# Side-chain replacements in a minibinder for LutR

The target is the HTH-type transcriptional regulator LutR from Fundidesulfovibrio.

Target sequence: MLDDAHHARFMEMQVARRPGRIRDVMEFRLLLEPEVAALAARRRTPEDLERLRRVLEEQDRCADADFAGLDARFHMALARCTGNEVVWETAAMLRDLVSESRAAPLITEARRAGSLHDHRLILEALEQGDPRACREAMREHLLHTGEEAGQAAARKG

Starting binder sequence: MSEDTEILLLFVKIFKKAIKLMEKRGSPDSLDFIEFLEPPYDKLKERYRRSRADDDADEAAAAA

Predicted starting complex, target first:
Amino acid sequence: MLDDAHHARFMEMQVARRPGRIRDVMEFRLLLEPEVAALAARRRTPEDLERLRRVLEEQDRCADADFAGLDARFHMALARCTGNEVVWETAAMLRDLVSESRAAPLITEARRAGSLHDHRLILEALEQGDPRACREAMREHLLHTGEEAGQAAARKG
Amino acid sequence: MSEDTEILLLFVKIFKKAIKLMEKRGSPDSLDFIEFLEPPYDKLKERYRRSRADDDADEAAAAA
């Protein structure tokens, strides 16, 4: 039986669905994650690359209900490549804020395909070990994600 | 300054900029987001200070 503490926690996670909260989170991600990707390009190992390939393959084949969780795993694996524990802890906090939301499964076919394409470009740049290419690929991915989230929220409003 | 210290400083500046943006926006949601950011920001600042102090000690030892 869920108690009041579990309900309060669930309501906190729902905050990420609000247009203002989504914008704030996406702006923070735009400042942070391109630099995480650039650092990952400098520090990744063959094992890191294999882990990222596996997550992307699972994401390509997964049911829509699982897509958000695998998306979070991709970003967590990238943060792990940096070797920076505070970066990894920050990514984990963002994951908990976003992916535990019941609104997270609002994926369209177009957004699913676009996100997979964006992730593949990030992985390609990471395999090349190119910090600038990784930074730009991540920035473009986040801009696509923010525009789609903003449009969905505006339609509801 | 070592590469590690430079990287930590970069992330400190990123958190500082995000917090300033949220303060300027001033909405209840933005102010709550600052509280979410403060624990990792405090950790980054501490790690940066330690890394810089270690760099300074290493430079002093090398000069001796």
């Amino acid at each position: 039986m869920l108690d009041d503490a579990h309900h309060a926690r669930f309501m906190e996670m729902q905050v990420a669905r609000r247009p203002g909260r989504i914008r704030d989170v996406m702006e923070f991600r735009l400042l942070l994650e391109p630099e995480v990707a650039a650092l990952a390009a400098r520090r990744r190992t063959p094992e890191d690359l294999e882990r990222l390939r596996r997550v992307l393959e699972e994401q390509d084949r997964c049911a829509d209900a699982d897509f958000a969780g695998l998306d979070a795993r991709f970003h967590m694996a990238l943060a792990r490549c940096t070797g920076n524990e505070v970066v990894w802890e920050t990514a984990a906090m963002l994951r908990d804020l976003v992916s535990e939301s019941r609104a997270a499964p609002l994926i369209t076919e177009a957004r699913r395909a676009g996100s997979l394409h964006d992730h593949r470009l990030i992985l390609e740049a990471l395999e090349q070990g190119d910090p600038r290419a990784c930074r730009e690929a991540m920035r473009e991915h986040l801009l696509h994600t923010g525009e789609e989230a903003g449009q969905a929220a505006a339609r509801k409003g | 300054m070592s590469e590690d210290t430079e990287i930590l400083l970069l992330f400190v500046k990123i958190f500082k900029k995000a917090i300033k943006l949220m303060e300027k926006r001033g909405s209840p949601d933005s102010l709550d987001f600052i509280e979410f950011l403060e624990p990792p920001y405090d950790k980054l600042k501490e790690r940066y200070r330690r890394s810089r102090a270690d760099d300074d000690a290493d430079e002093a030892a090398a000069a001796a």

Every structure and effect described here is predicted, and none is measured.

## Variant 1

Does the D4->Q, L10->Y variant lose affinity for the target?

Prediction: Yes, a great deal of affinity is lost. Both positions lie in the binder's first helix. Neutral Q4 gives up the salt bridge from D4 to target R43, while Y10 rests against target E35 as leucine does. Either the missing charge or the bulky ring could be responsible. The starting binder remains the working design.

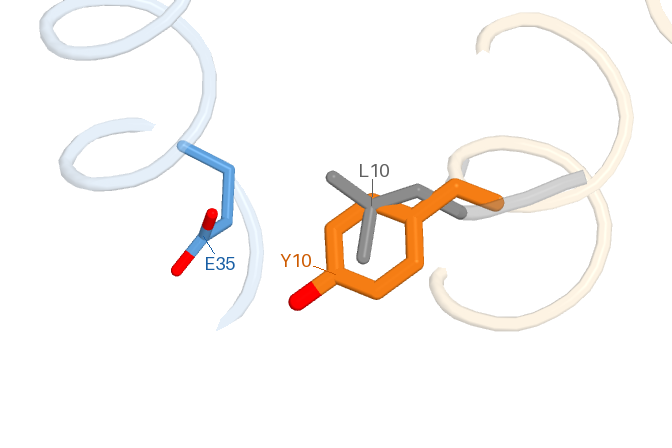
L10->Y beside target E35, with the old side chain gray, the new one orange and target residues blue. Here and below, any dashes link polar atoms that lie close in one sampled model; the description keeps to bonds found in a majority of the models.

## Variant 2

Would swapping the working design for the P28->F, F36->K variant improve our hit against the target?

Prediction: Yes, an improvement. In the second helix, the binder's new F28 just grazes target R18, where proline has no lasting contact. K36 keeps the phenylalanine's contacts with target M93 and L97, presumably through its hydrocarbon stem. Binder D32 gains a salt bridge to target R21 and binder F33 reaches target L94, although binder P40 slips off target M93. Both replacements enter the working design.

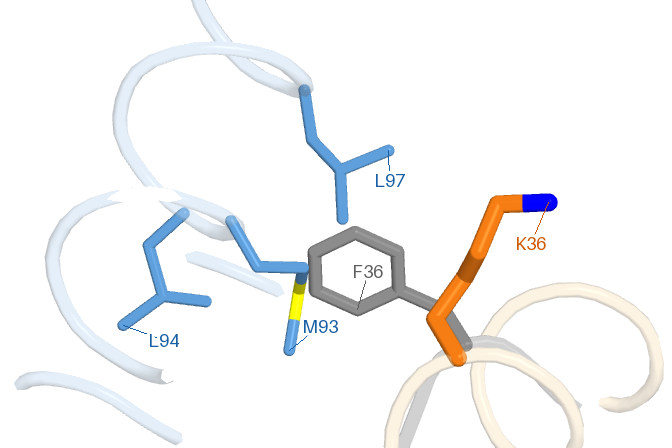
F36->K with target M93, L94 and L97.

## Variant 3

After A18->R and L21->A, does the binder bind the target more or less avidly?

Prediction: Far less avidly, it seems, and no reliable bound arrangement emerges. In the working design, A18 of the first helix sits against target F28, while binder L21 has no steady partner. A long, charged arginine may not fit where a methyl group meets an aromatic ring. Neither replacement is kept.

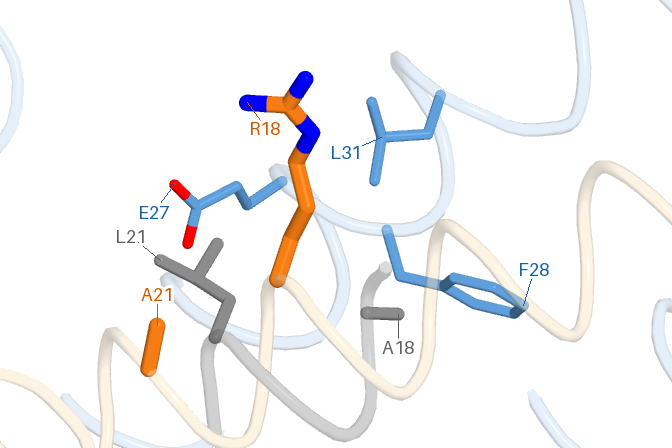
A18->R and L21->A, overlaid on the earlier pose, near target E27, F28 and L31.

## Variant 4

Would the K43->P, R47->H variant be a stronger or a weaker candidate for binding the target?

Prediction: Much weaker, it seems, with its placement uncertain. Binder K43 lies against target V86 and pairs with target E89, while binder R47 skims target N84, E85 and V86. Proline removes that charge pair and may also distort the second helix. The working design stands.

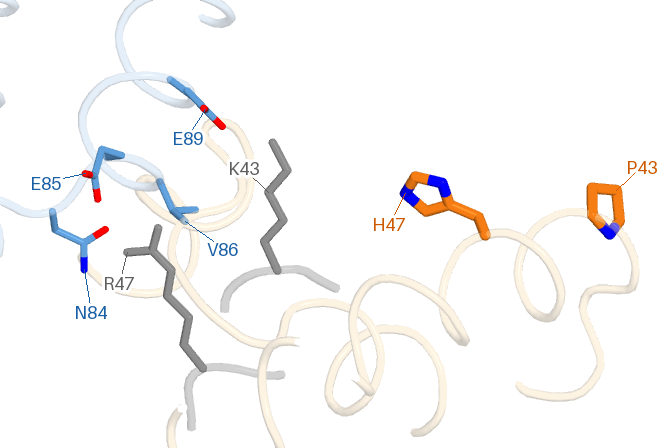
K43->P and R47->H, overlaid on the earlier pose, near target N84, E85, V86 and E89.

## Variant 5

Would F15->H, E23->R and F33->L likely compromise the binder's hold on the target?

Prediction: Yes, likely compromising it severely, and no dependable complex is modelled. Binder F15 meets target F28 and T90, and binder F33 spreads across target D24, V25, F28, L94 and L97. Binder E23 has no regular contact. Losing both phenyl rings around target F28 plausibly weakens the hydrophobic core of the interface. The variant is dropped.

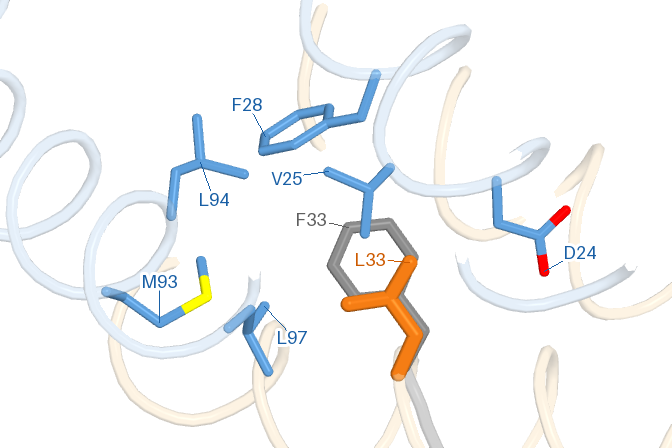
F33->L among target D24, V25, F28, M93, L94 and L97.

## Variant 6

Do F15->H and P40->H reduce the binder's affinity for the target?

Prediction: Yes, affinity seems to decrease sharply. Binder H15 still touches target F28 but loses target T90. Binder H40 settles against target T90 and M93, whereas proline only brushes target V86 and T90. With position 40 gaining contact, the smaller, more polar ring at 15 is the likelier culprit. The working design is unchanged.

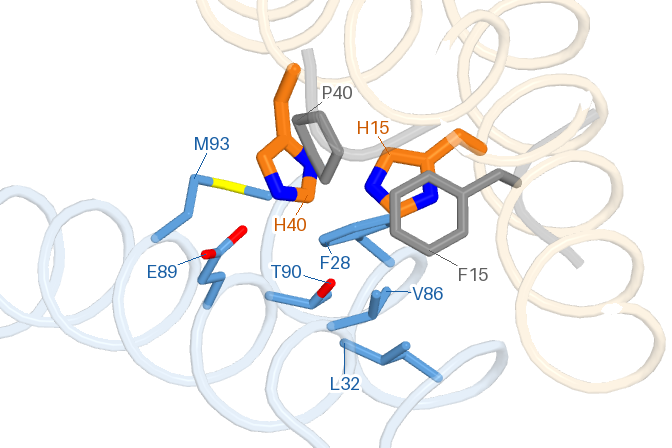
F15->H and P40->H near target F28, T90 and M93.

## Variant 7

Does the D4->Q, F11->L, D29->S variant lose affinity for the target?

Prediction: No, it gains affinity. Binder F11 contacts target L32, E35, V36, L39 and V87, while the smaller L11 sits on target V86 and V87. Binder Q4 trades the salt bridge with target R43 for a hydrogen bond to target N84, and binder E3 takes over R43. Binder I7 and L8 gain target N84 and V86, respectively, suggesting that the first helix reseats.

Binder S29 gives up the aspartate's salt bridge to target R18, and binder F33, K43 and L44 also lose contacts. No single replacement can be credited, but D4->Q, shared with variant 1, is evidently tolerable in this company. All three are carried forward.

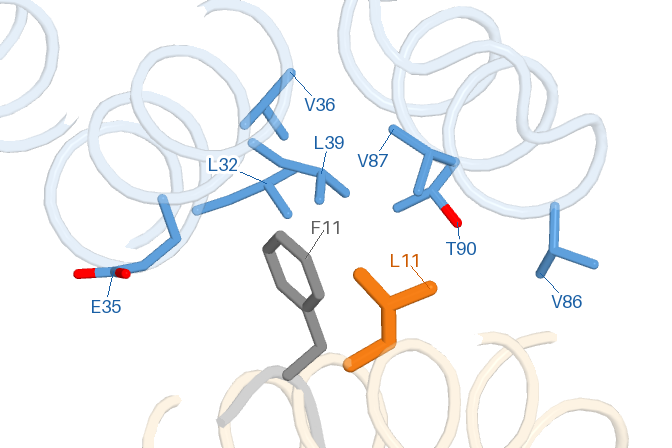
F11->L among target L32, E35, V36, L39, V86 and V87.

## Variant 8

Would swapping the working design for the L10->F, K17->E variant improve our hit against the target?

Prediction: No, a major setback, with no trustworthy binding position. Binder L10 lies against target E35 and binder K17 against target L31. As in variant 1, a ring at 10 accompanies a loss, though glutamate at 17 could also be repelled by the acidic residues around target L31. Both are discarded.

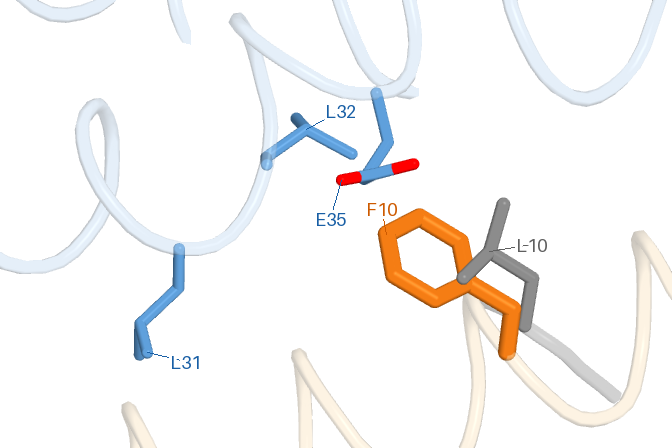
L10->F near target L31, L32 and E35.

## Variant 9

After S30->A, F33->L and D42->N, does the binder bind the target more or less avidly?

Prediction: Much less avidly, it seems. Binder F33 covers target R21, D24, V25, F28 and L97, but leucine retains only D24. Binder A30 still hydrogen-bonds to target D24, through the backbone, and binder position 42 has no steady contact either way. Leucine therefore looks too small to fill the site. The working design stays.

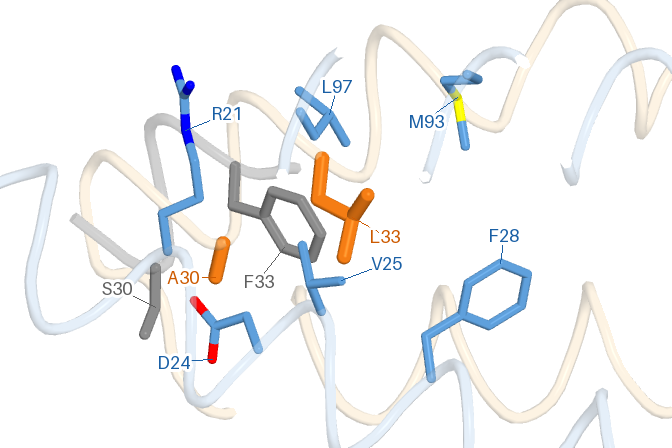
F33->L and S30->A near target R21, D24, V25, F28 and L97.

## Variant 10

Would the R25->K, S29->Y, F33->E variant be a stronger or a weaker candidate for binding the target?

Prediction: Far weaker, it seems, and its docking is unresolved. Binder R25 forms salt bridges with target D24 and E27, and binder S29 lightly touches target V15, G20, R21 and D24. Lysine keeps the charge, but tyrosine adds bulk, and E33 would put an acid on a largely nonpolar patch beside target D24. None is adopted.

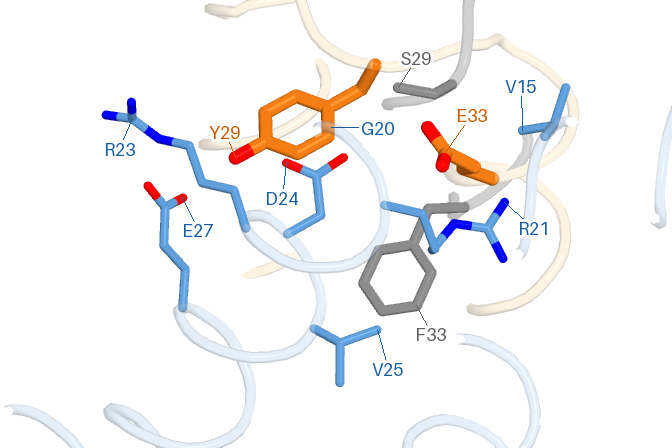
F33->E and S29->Y, overlaid on the earlier pose, near target G20, R21, D24 and V25.

## Variant 11

Would L11->M and F15->L likely compromise the binder's hold on the target?

Prediction: Yes, likely compromising it badly, with no convincing fit. Binder L11 rests on target V86 and V87, and binder F15 on target F28, T90 and M93. Both replacements are hydrophobic, so shape probably matters here as well as greasiness. The working design is retained.

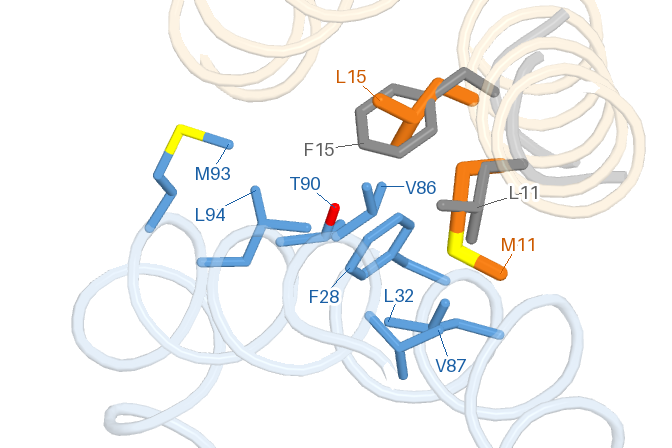
L11->M and F15->L near target F28, V86, V87, T90 and M93.

## Variant 12

Do Q4->Y and K17->Y reduce the binder's affinity for the target?

Prediction: Yes, affinity seems to fall steeply, leaving the bound position in doubt. Binder Q4 hydrogen-bonds to target N84, and binder K17 lies along target L31. Rigid rings may be unable to reproduce the contacts of these flexible side chains. Neither is taken forward.

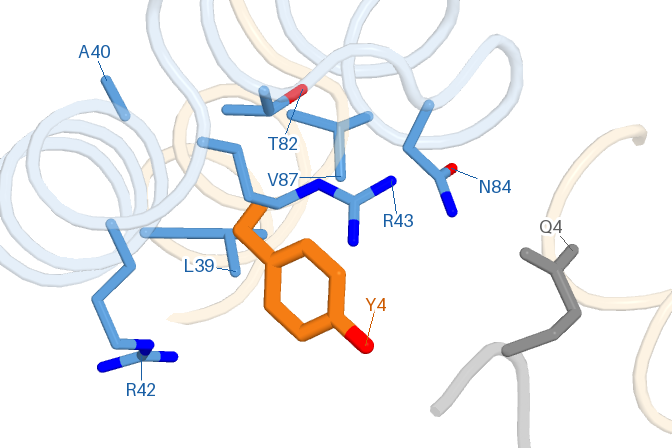
Q4->Y, overlaid on the earlier pose, near target L39, R43 and N84.

## Variant 13

Does the E3->M, F33->H variant lose affinity for the target?

Prediction: Yes, the loss is large, and no firm arrangement is found. Methionine cannot maintain the salt bridge from binder E3 to target R43. Histidine keeps a ring at 33, but a polar one that may suit target V25, F28 and L97 poorly. The variant is set aside.

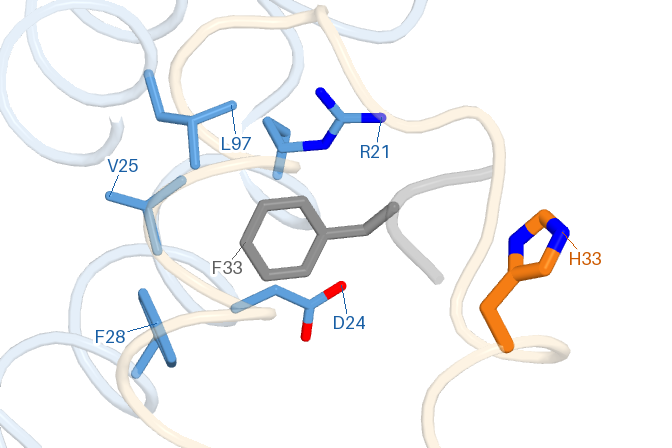
F33->H, overlaid on the earlier pose, among target R21, D24, V25, F28 and L97.

## Variant 14

Would swapping the working design for the K17->Y, F33->Q variant improve our hit against the target?

Prediction: No, a severe setback, without a credible complex. Tyrosine again displaces the lysine beside target L31, and glutamine puts an amide where the binder's phenyl ring covers target V25, F28 and L97. The latter fits the other losses involving position 33, though it is not isolated. The working design holds.

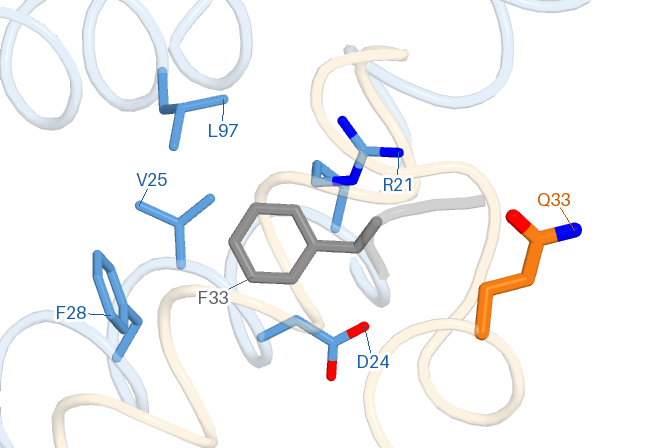
F33->Q, overlaid on the earlier pose, among target R21, D24, V25, F28 and L97.

## Variant 15

After I7->T and K36->W, does the binder bind the target more or less avidly?

Prediction: Far less avidly, it seems, and where it sits is unclear. Binder I7 contacts target L39 and N84, and threonine offers less nonpolar surface. Binder K36 now pairs with target E12 while leaning on target L97, a double role that tryptophan cannot play. Both replacements are dropped.

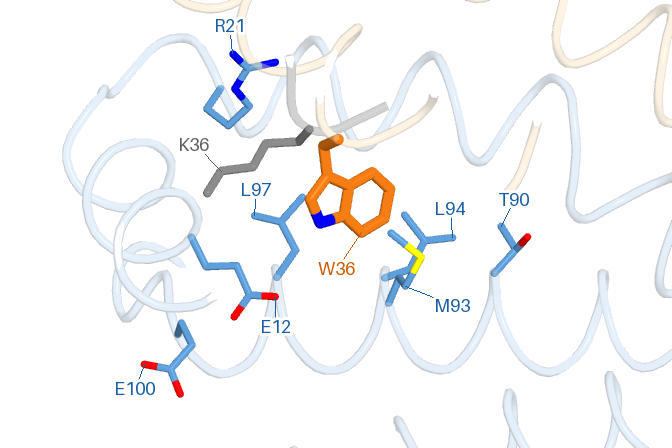
K36->W near target E12, M93 and L97.

## Variant 16

Would the I7->R, A18->Y, L44->M variant be a stronger or a weaker candidate for binding the target?

Prediction: Much weaker, it seems, with no reliable placement. Arginine brings a charge to the contact with target L39, close to the like-charged target R43. Tyrosine may crowd target F28, which alanine fits against. Binder L44 only grazes target V86, so its replacement probably matters less. Nothing is carried forward.

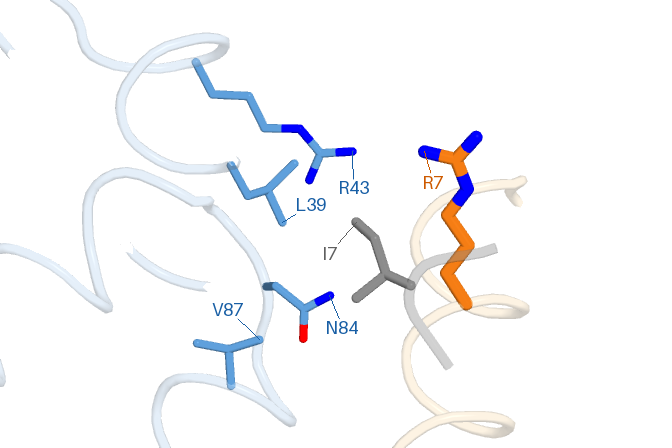
I7->R near target L39, R43, N84 and V87.

## Variant 17

Would E3->N and I7->T likely compromise the binder's hold on the target?

Prediction: Yes, likely compromising it greatly, and no clear binding mode remains. Asparagine removes the charge that pairs with target R43, and threonine shortens the side chain meeting target L39 and N84. Together they may loosen the start of the first helix. The working design is kept.

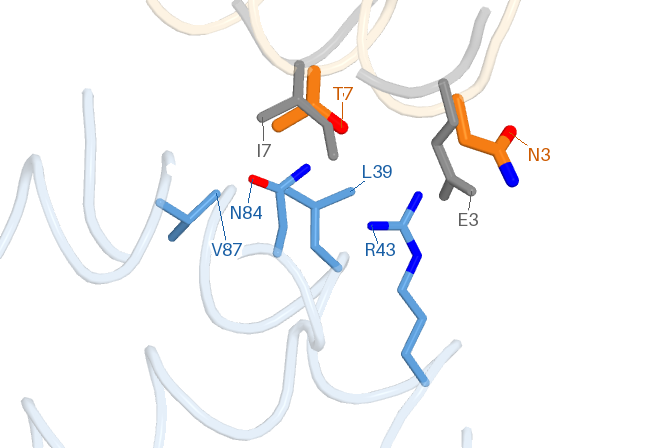
E3->N and I7->T near target L39, R43, N84 and V87.

## Variant 18

Do L11->E and L21->I reduce the binder's affinity for the target?

Prediction: Yes, affinity seems to drop heavily, and the complex is poorly defined. Binder L21 scarcely reaches target L31, and isoleucine is chemically similar. The likelier problem is a carboxylate at 11 facing target V86 and V87, which cannot offset its charge. Neither replacement stays.

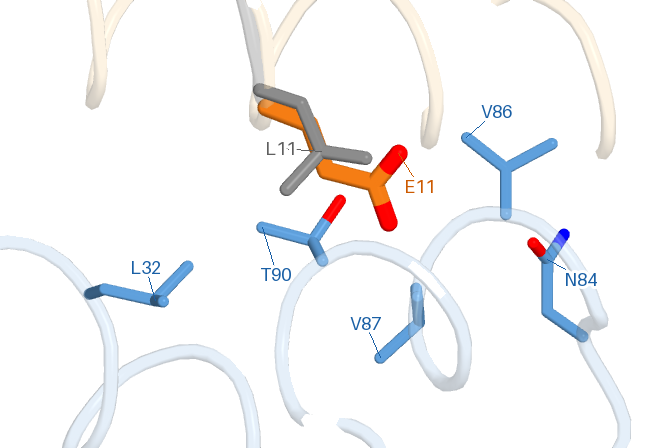
L11->E, overlaid on the earlier pose, near target L32, V86, V87 and T90.

## Variant 19

Does the P40->H, K43->M variant lose affinity for the target?

Prediction: No, it gains affinity. Binder P40 hardly reaches target M93, whereas H40 nestles against target E89, T90 and M93 and hydrogen-bonds to T90. Binder M43 brushes target E89, where lysine no longer has a steady contact, and binder L37 gains target M93. The contacts point to histidine as the main contributor, which would also support blaming F15->H in variant 6, but it is never tested alone. Both replacements are kept.

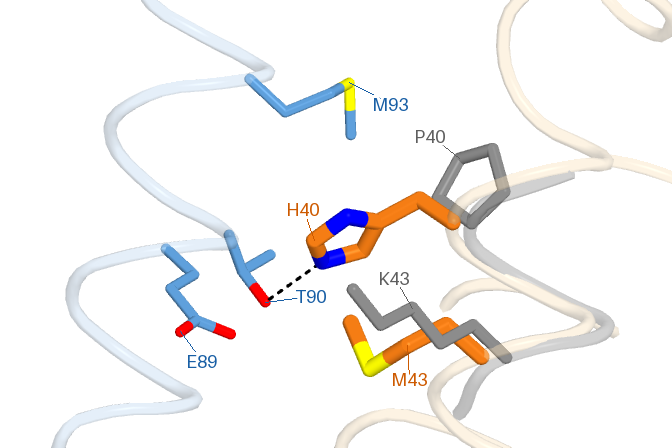
P40->H and K43->M beside target E89, T90 and M93.

## The resulting design

Variant 19 is the best overall, with a confidently modelled interface and far better predicted binding than the starting binder. It carries D4->Q, F11->L, P28->F, D29->S, F36->K, P40->H and K43->M.

Final binder sequence: MSEQTEILLLLVKIFKKAIKLMEKRGSFSSLDFIEKLEPHYDMLKERYRRSRADDDADEAAAAA

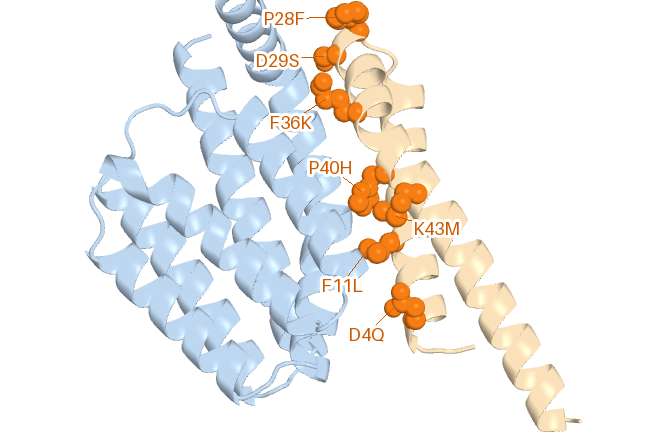
The final complex, with the target pale blue, the binder pale orange and side chains that differ from the start as orange spheres.

## What LutR wants from a binder

The predictions favor a hydrophobic core around target F28, with phenylalanine at binder positions 15 and 33, a small alanine at 18 and leucine at 37. Along the first helix they favor aliphatic side chains: I7 on target L39, L8 and L11 around target V86 and V87, and L10 and I14 beside target E35.

Around this core, they favor matched polar partners. Binder E3 pairs with target R43, binder R25 with target D24 and E27, binder D32 with target R21, and binder R47 with target E89. Binder Q4, S30 and H40 hydrogen-bond to target N84, D24 and T90, respectively. Lysines at binder 17 and 36 offer nonpolar stems to target L31 and L97.

They disfavor smaller or polar side chains at binder 15 and 33, polar ones at 7, an acid at 11, rings at 10 and 17, bulk at 18, loss of the charge at 3, and proline at 43. Because every variant combines replacements, each preference is an inference, best supported where it recurs, as at positions 15 and 33.